# Designing a minibinder against a GIY-YIG nuclease family protein

The target is a GIY-YIG nuclease family protein from Gammaproteobacteria.

Target sequence: MTRRKANQYFHVYILVSQSAESVVKVGKANNLSRTRSLARMGYAGRHDWSHIASFPMNSNHEALALESLVIAKLSNQGYKLPRMSWTNLINGKPSYADECFSCSAEHAITVANEMASLIEQHI

Starting binder: SMKKKLSRFKKALKNFTNGNLSEEDVEKVTKALENAVEFGGVSEEFIEVAAEQFEGEAAEKKKKKKKQ

A model of the two together, with the target as the first chain:
């Protein structure tokens, strides 16, 4: 029973890349393989994405709400980076990166913890 | 009503963004909250708590500690 649920974890993740300058990515996924996929694709032109934190939620809707609130709060604080064009190295196609932030990983984790706690207090 | 709470949240978010979020992004965040209440089991009161977070931060800055 528990093994079959590994690919159905609804969670918000925080990744960091520290190539030239530190960049944080916030996203939502239904499994934990997303980090490797993004690094292999060269998301936002970077290959060194590291998984820093994961915030599991009870449903896809709650995970989306958490992701949205974290993105909104970091954006309101002035950390949102402009949309970045990049080339997906697996399929050769151009793509965009929209959910990247210039804050520290610790700050992004703090914001995500705060928003997750608020959601959980009202379930 | 839930629509009134969502309208309050959207207004709070717009006032706070100061151009950091587009109108489309504000709508997406608001819809995500609506869906979490409608389908995800989150109470409607969460919408007001979220709105108050953004309203309180803005009001705190403008009020310069009026109470002294």

All structures and effects on binding here are computed predictions, not measurements.

## Candidate 1

Is the binder predicted to bind the target better with F16N and T17Q?

Result: Yes, better. In binder helix 1, N16 rests against target N76 as F16 did, while Q17 gives up T17's faint touch on it. A polar amide may suit that neighbour, but the contacts do not explain the gain. This candidate becomes the parent, the design on which further replacements are made.

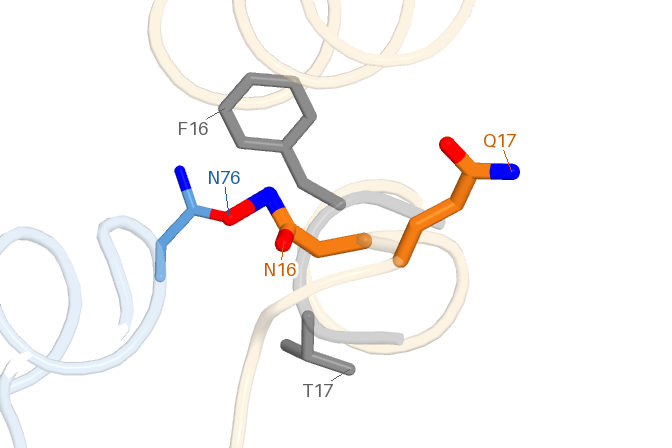
F16N and T17Q near target N76, with old side chains gray, new ones orange and target residues blue. Dashes in these pictures mark polar contacts in a single prediction; the discussion ignores those that don't recur across predictions.

## Candidate 2

What do D25E, V42L and S43K do to the modelled interaction?

Result: They tighten it. In helix 2, the longer E25 forms a salt bridge with target K80, although it also nears the like-charged target D98. Loop residue L42 trades target E62 for the hydrophobic I119 and keeps H122. K43 retains the backbone hydrogen bond to target H122 and adds packing. Any of these could contribute, and all three carry forward.

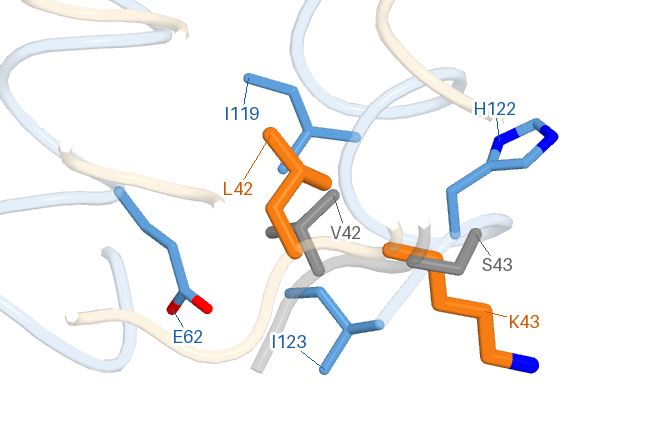
V42L and S43K with target E62, I119, H122 and I123.

## Candidate 3

Is combining V29Y, G40P and L42F a predicted gain or loss for binding?

Result: Seemingly a large loss. Y29 in helix 2 gains a hydrogen bond to target E99 but leaves A72. F42 spreads over target H61, E62, I119 and I123 but leaves H122, and binder F46 loses target L118. The bulky rings may displace the binder, or proline may strain its loop. The parent stays.

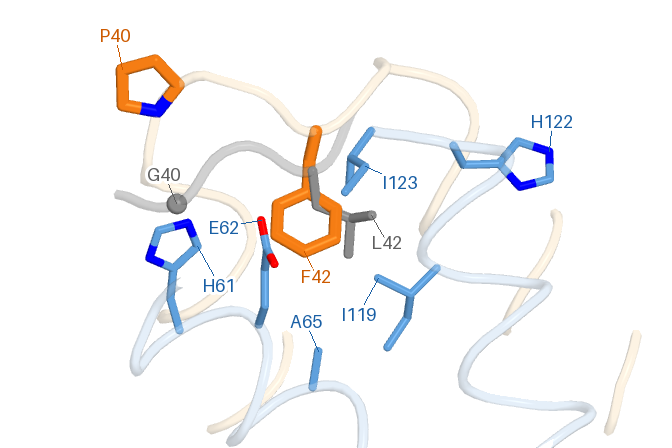
L42F and G40P with target H61, E62, I119, H122 and I123.

## Candidate 4

Is binding expected to improve with N16F, N20Q and V29K?

Result: No, it is about the same. F16 leans on target N76, loop residue Q20 hydrogen-bonds to the target backbone at G78, Y79 and K80, and K29 exchanges target A72 for I71. The new hydrogen bonds may merely replace bonds to water. The parent is kept.

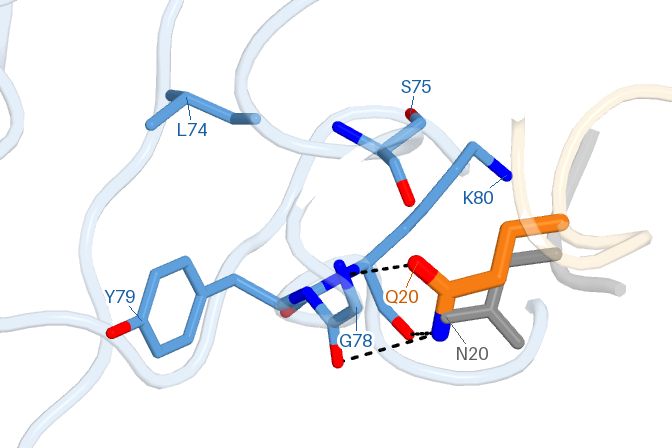
N20Q with target S75, G78, Y79 and K80.

## Candidate 5

How do E25Y, F39Q, G41W and V49W affect the predicted interaction?

Result: They loosen it greatly, leaving no reliable bound structure. Y25 cannot form the salt bridge to target K80, and Q39 lacks the ring that met target H61. Tryptophans may also crowd target E62 and H122, beside binder G41 and V49 respectively. The causes cannot be separated, and nothing carries forward.

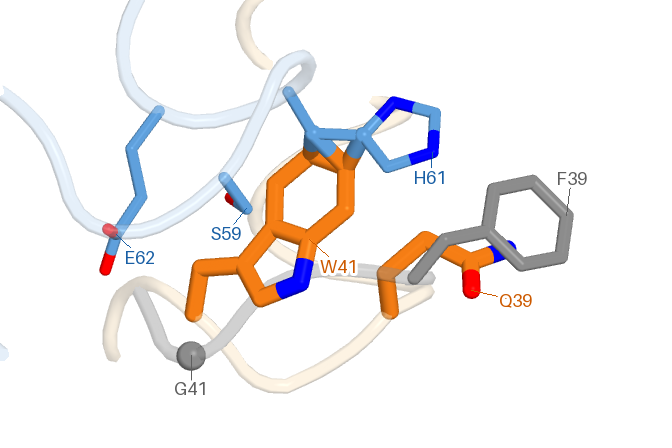
G41W and F39Q with target S59, H61 and E62.

## Candidate 6

Do L13E, V29F and E45K amount to a computed gain or loss for binding?

Result: Seemingly a large loss, and the binder's placement becomes uncertain. In the parent, L13 grazes target A72, V29 meets target S68 and A72, and E45 lies against target H122. A buried charge at 13 or excess bulk at 29 could be responsible. The parent stands.

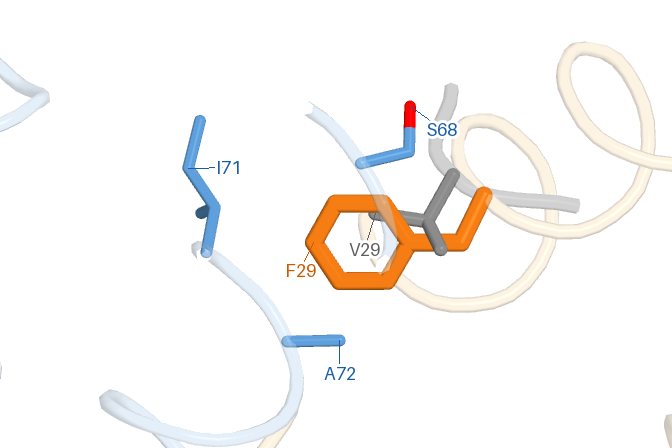
V29F with target S68, I71 and A72.

## Candidate 7

Does predicted binding improve with the loop replacements L21I, L42F and K43A?

Result: No, it is worse. I21 exchanges target K80 for A72. F42 again leaves target H122, and A43 only brushes that residue, losing the backbone hydrogen bond. New backbone bonds to target S75 and N76 apparently fail to compensate. The candidate is dropped.

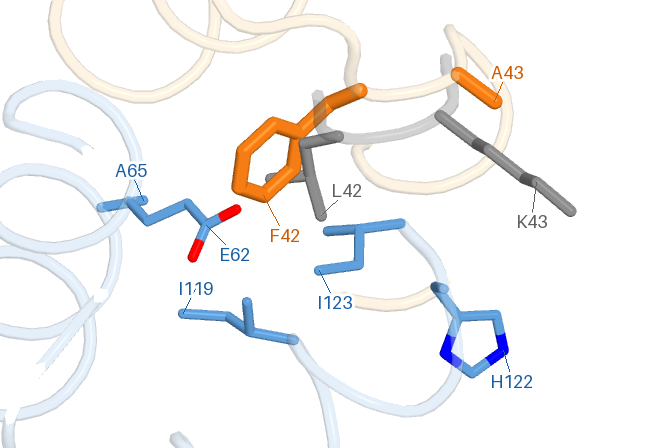
L42F and K43A with target E62, A65, I119, H122 and I123.

## Candidate 8

What do N20E and F39Y do to the computed interaction?

Result: Nothing notable; the interaction holds. Position 20 shifts from target K80 to S75 and G78. Y39 sits against target H61 as F39 did, suggesting that either ring serves. Neither replacement is adopted here.

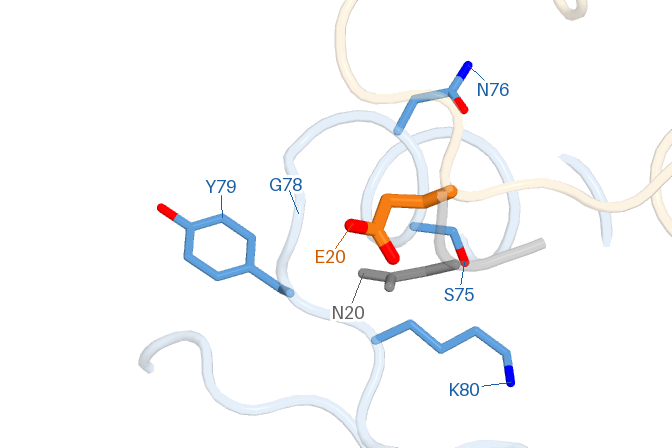
N20E with target S75, G78 and K80.

## Candidate 9

Is N16F with L33I a gain or a loss for modelled binding?

Result: Seemingly neither; a wash. F16 meets target N76, and I33 in helix 2 reaches target A65 and L69, where L33 had no consistent contact. These additions may be offset as binder L21 loses target K80. The parent is unchanged.

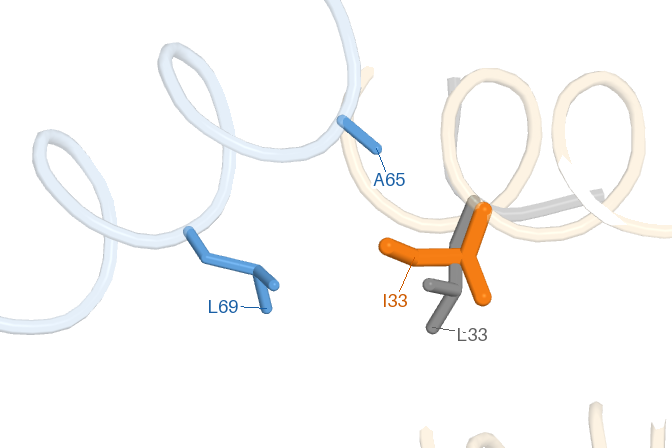
L33I with target A65 and L69.

## Candidate 10

Is the binder expected to bind better with L33I and V49K?

Result: No, about the same. I33 again reaches target L69 without evident benefit. In helix 3, K49 keeps valine's contact with target H122, plausibly through the hydrocarbon part of its side chain. The parent remains.

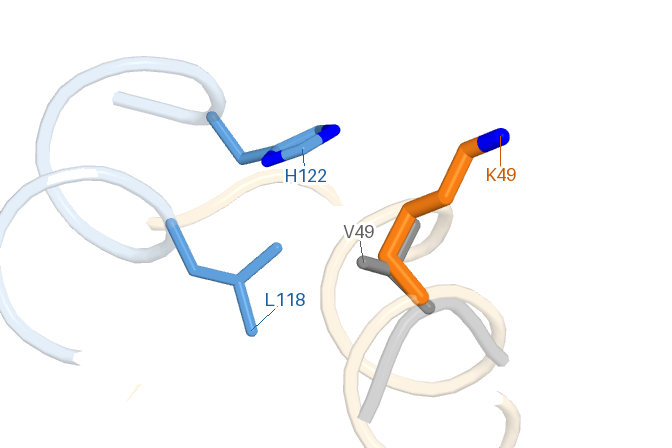
V49K with target L118 and H122.

## Candidate 11

What happens to the predicted interaction with L13Y, N35Y and F46S?

Result: It loosens sharply, and no dependable binding arrangement emerges. The parent's F46, in helix 3, covers target L69, L118, I119 and H122, a largely hydrophobic patch that small, polar serine could hardly fill. That is a likely cause, though the tyrosines also add bulk at marginal contacts. None is kept.

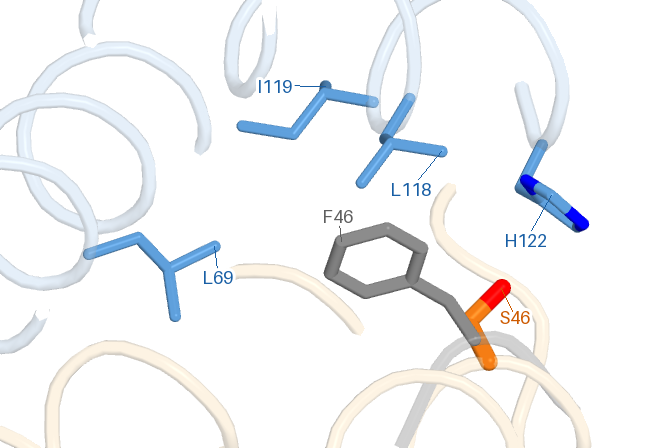
F46S laid onto the parent's pose, with target L69, L118, I119 and H122.

## Candidate 12

Are F39Q and L42M together an expected gain or loss for binding?

Result: Seemingly a loss. Q39 stays against target H61 and adds a hydrogen bond, but binder A36 loses that histidine. M42 keeps target I119 while exchanging H122 for E62. The missing ring at 39 or the departure from target H122 may outweigh the new bond. The parent stays.

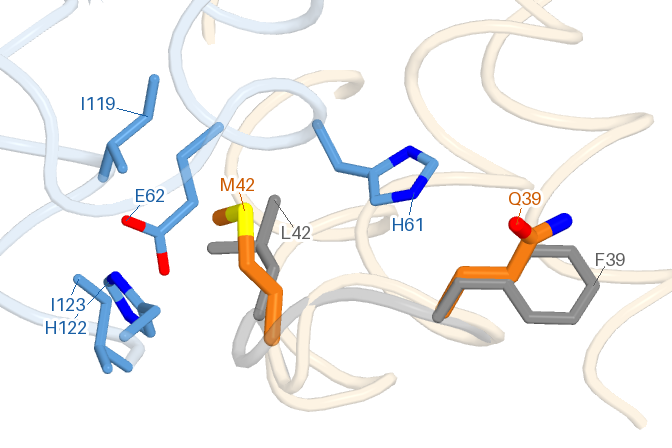
L42M and F39Q with target H61, E62, I119 and H122.

## Candidate 13

Is modelled binding better with N16F, Q17V, V29K and F39Y?

Result: Yes, better. Where N16 only grazed target N76, F16 lies across target A72, K73 and N76 and makes a backbone hydrogen bond to N76, as Q17 formerly did. V17 settles on target A72, K29 moves from that residue to target I71, and Y39 keeps target H61. Binder L42 loses target I119.

N16F, V29K and F39Y each appeared in candidates that changed little. This suggests that V17, perhaps with F16, helps by covering the small hydrophobic target A72, although no candidate isolates it. All four enter the new parent.

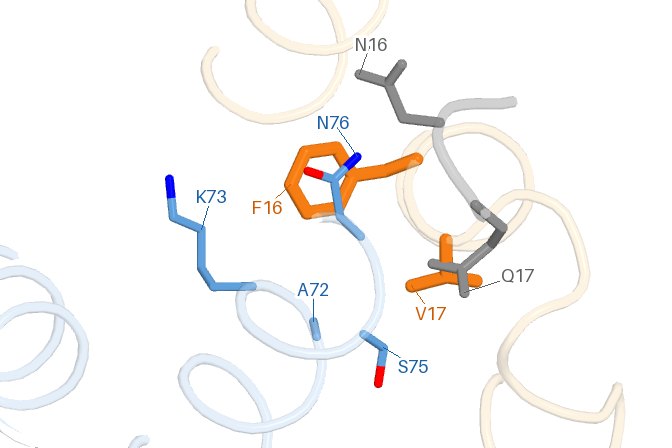
N16F and Q17V with target A72, K73, S75 and N76.

## Candidate 14

What do K29S, L42H and F46T do to the expected interaction?

Result: They loosen it severely, with no trustworthy placement of the binder. Serine shortens a side chain that reached target S68 and I71, histidine adds polarity beside target H122, and threonine removes the ring from the hydrophobic patch. The last echoes candidate 11, again without isolating F46. The parent is retained.

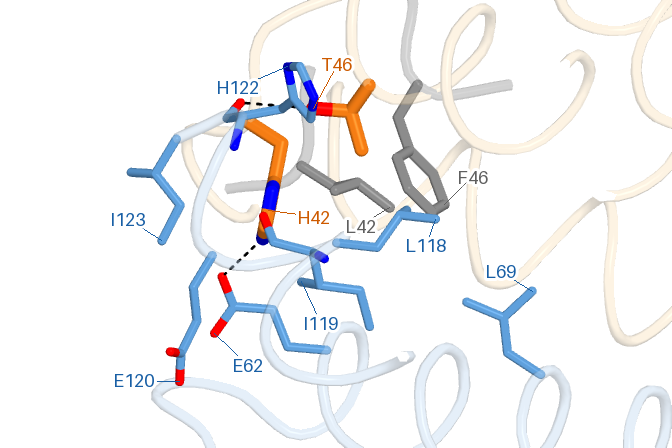
L42H and F46T with target L69, L118, I119 and H122.

## Candidate 15

Do N35G, G40D, K43V and F54E bring a predicted gain or loss for binding?

Result: Seemingly a large loss, with the bound structure left uncertain. E54 puts charge where a helix 3 ring met hydrophobic target L69 and A72. D40 might also repel target E62, and G35 could destabilize helix 2. All are discarded.

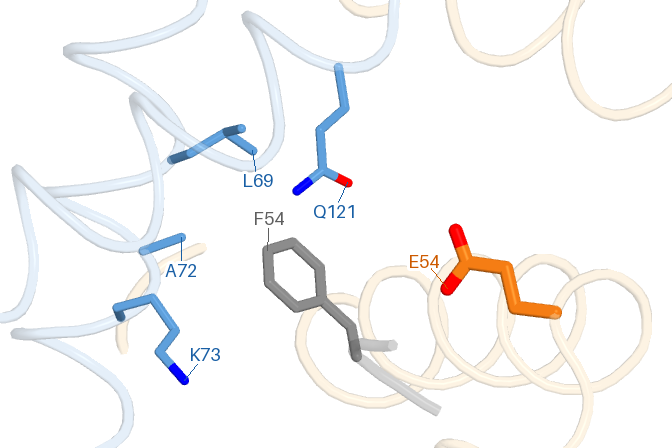
F54E laid onto the parent's pose, with target L69, A72, K73 and Q121.

## Candidate 16

Does computed binding improve with F16R and L42E?

Result: No, it is far worse, and the new contacts cannot be reliably assigned. Both replacements turn hydrophobic contact residues into charged ones. R16 may repel target K73, while E42 may sit poorly near the acidic target E62. The parent stands.

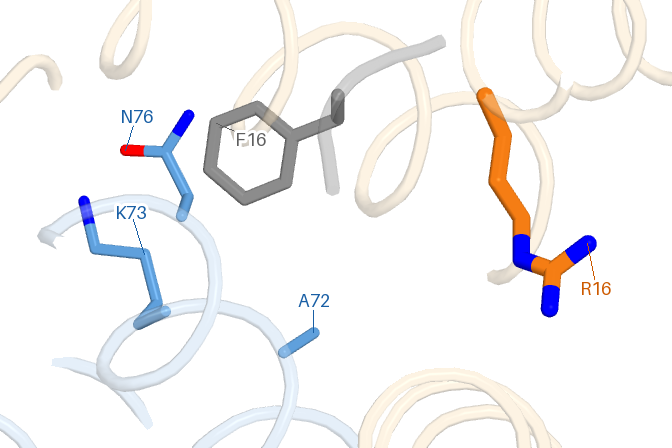
F16R laid onto the parent's pose, with target A72, K73 and N76.

## Candidate 17

How do F16L, L33E and G40A change the modelled interaction?

Result: They loosen it greatly, and no convincing complex results. E33 may bury a charge where leucine met target A65. L16 offers less surface to target A72, K73 and N76, and A40 could restrict the loop, so the cause remains open. None carries forward.

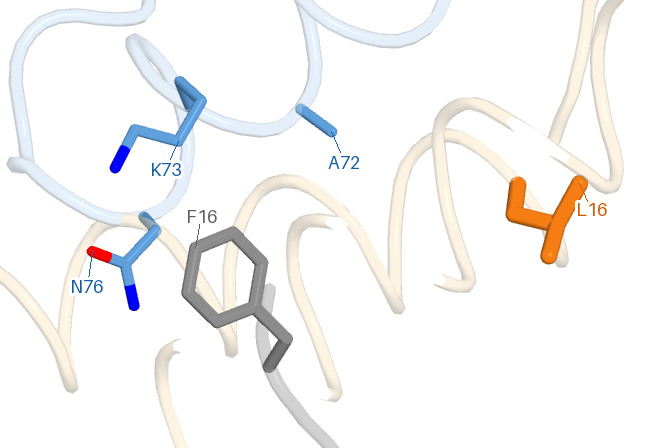
F16L laid onto the parent's pose, with target A72, K73 and N76.

## What the target wants from a binder

Candidate 13 is the best design, predicted to bind far better than the start, with a confidently modelled interface. It carries T17V, D25E, V29K, F39Y, V42L and S43K, with F16 restored.

Final binder: SMKKKLSRFKKALKNFVNGNLSEEEVEKKTKALENAVEYGGLKEEFIEVAAEQFEGEAAEKKKKKKKQ

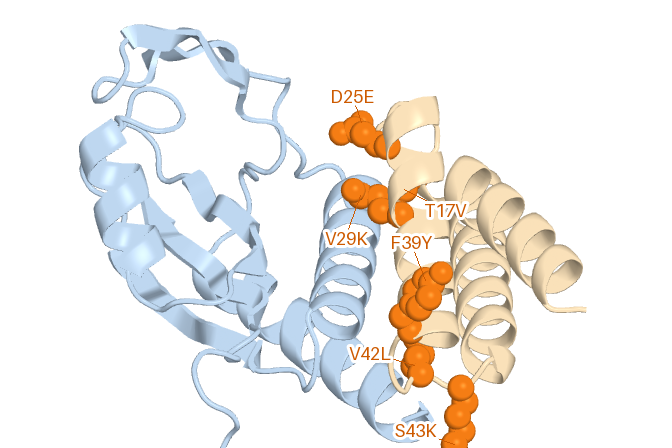
The final complex, with the target pale blue, the binder pale orange and side chains that differ from the start as orange spheres.

Because replacements always came in groups, preferences at single positions are inferences. The predictions favor hydrophobic cover of the target's helices: binder F46 on target L69, L118, I119 and H122, binder F54 on target L69 and A72, and binder F16 with V17 around target A72. They also favor an aromatic ring at binder position 39 against target H61, and leucine at binder position 42 beside the backbone hydrogen bond from K43 to target H122.

Binder positions 20 and 49 tolerate some variation, and 29 accepts valine or lysine. The predictions argue against shrinking binder F46, placing charge at 16, 33, 42 or 54, putting aromatic bulk at 29 or 42, and replacing the loop glycines at 40 and 41.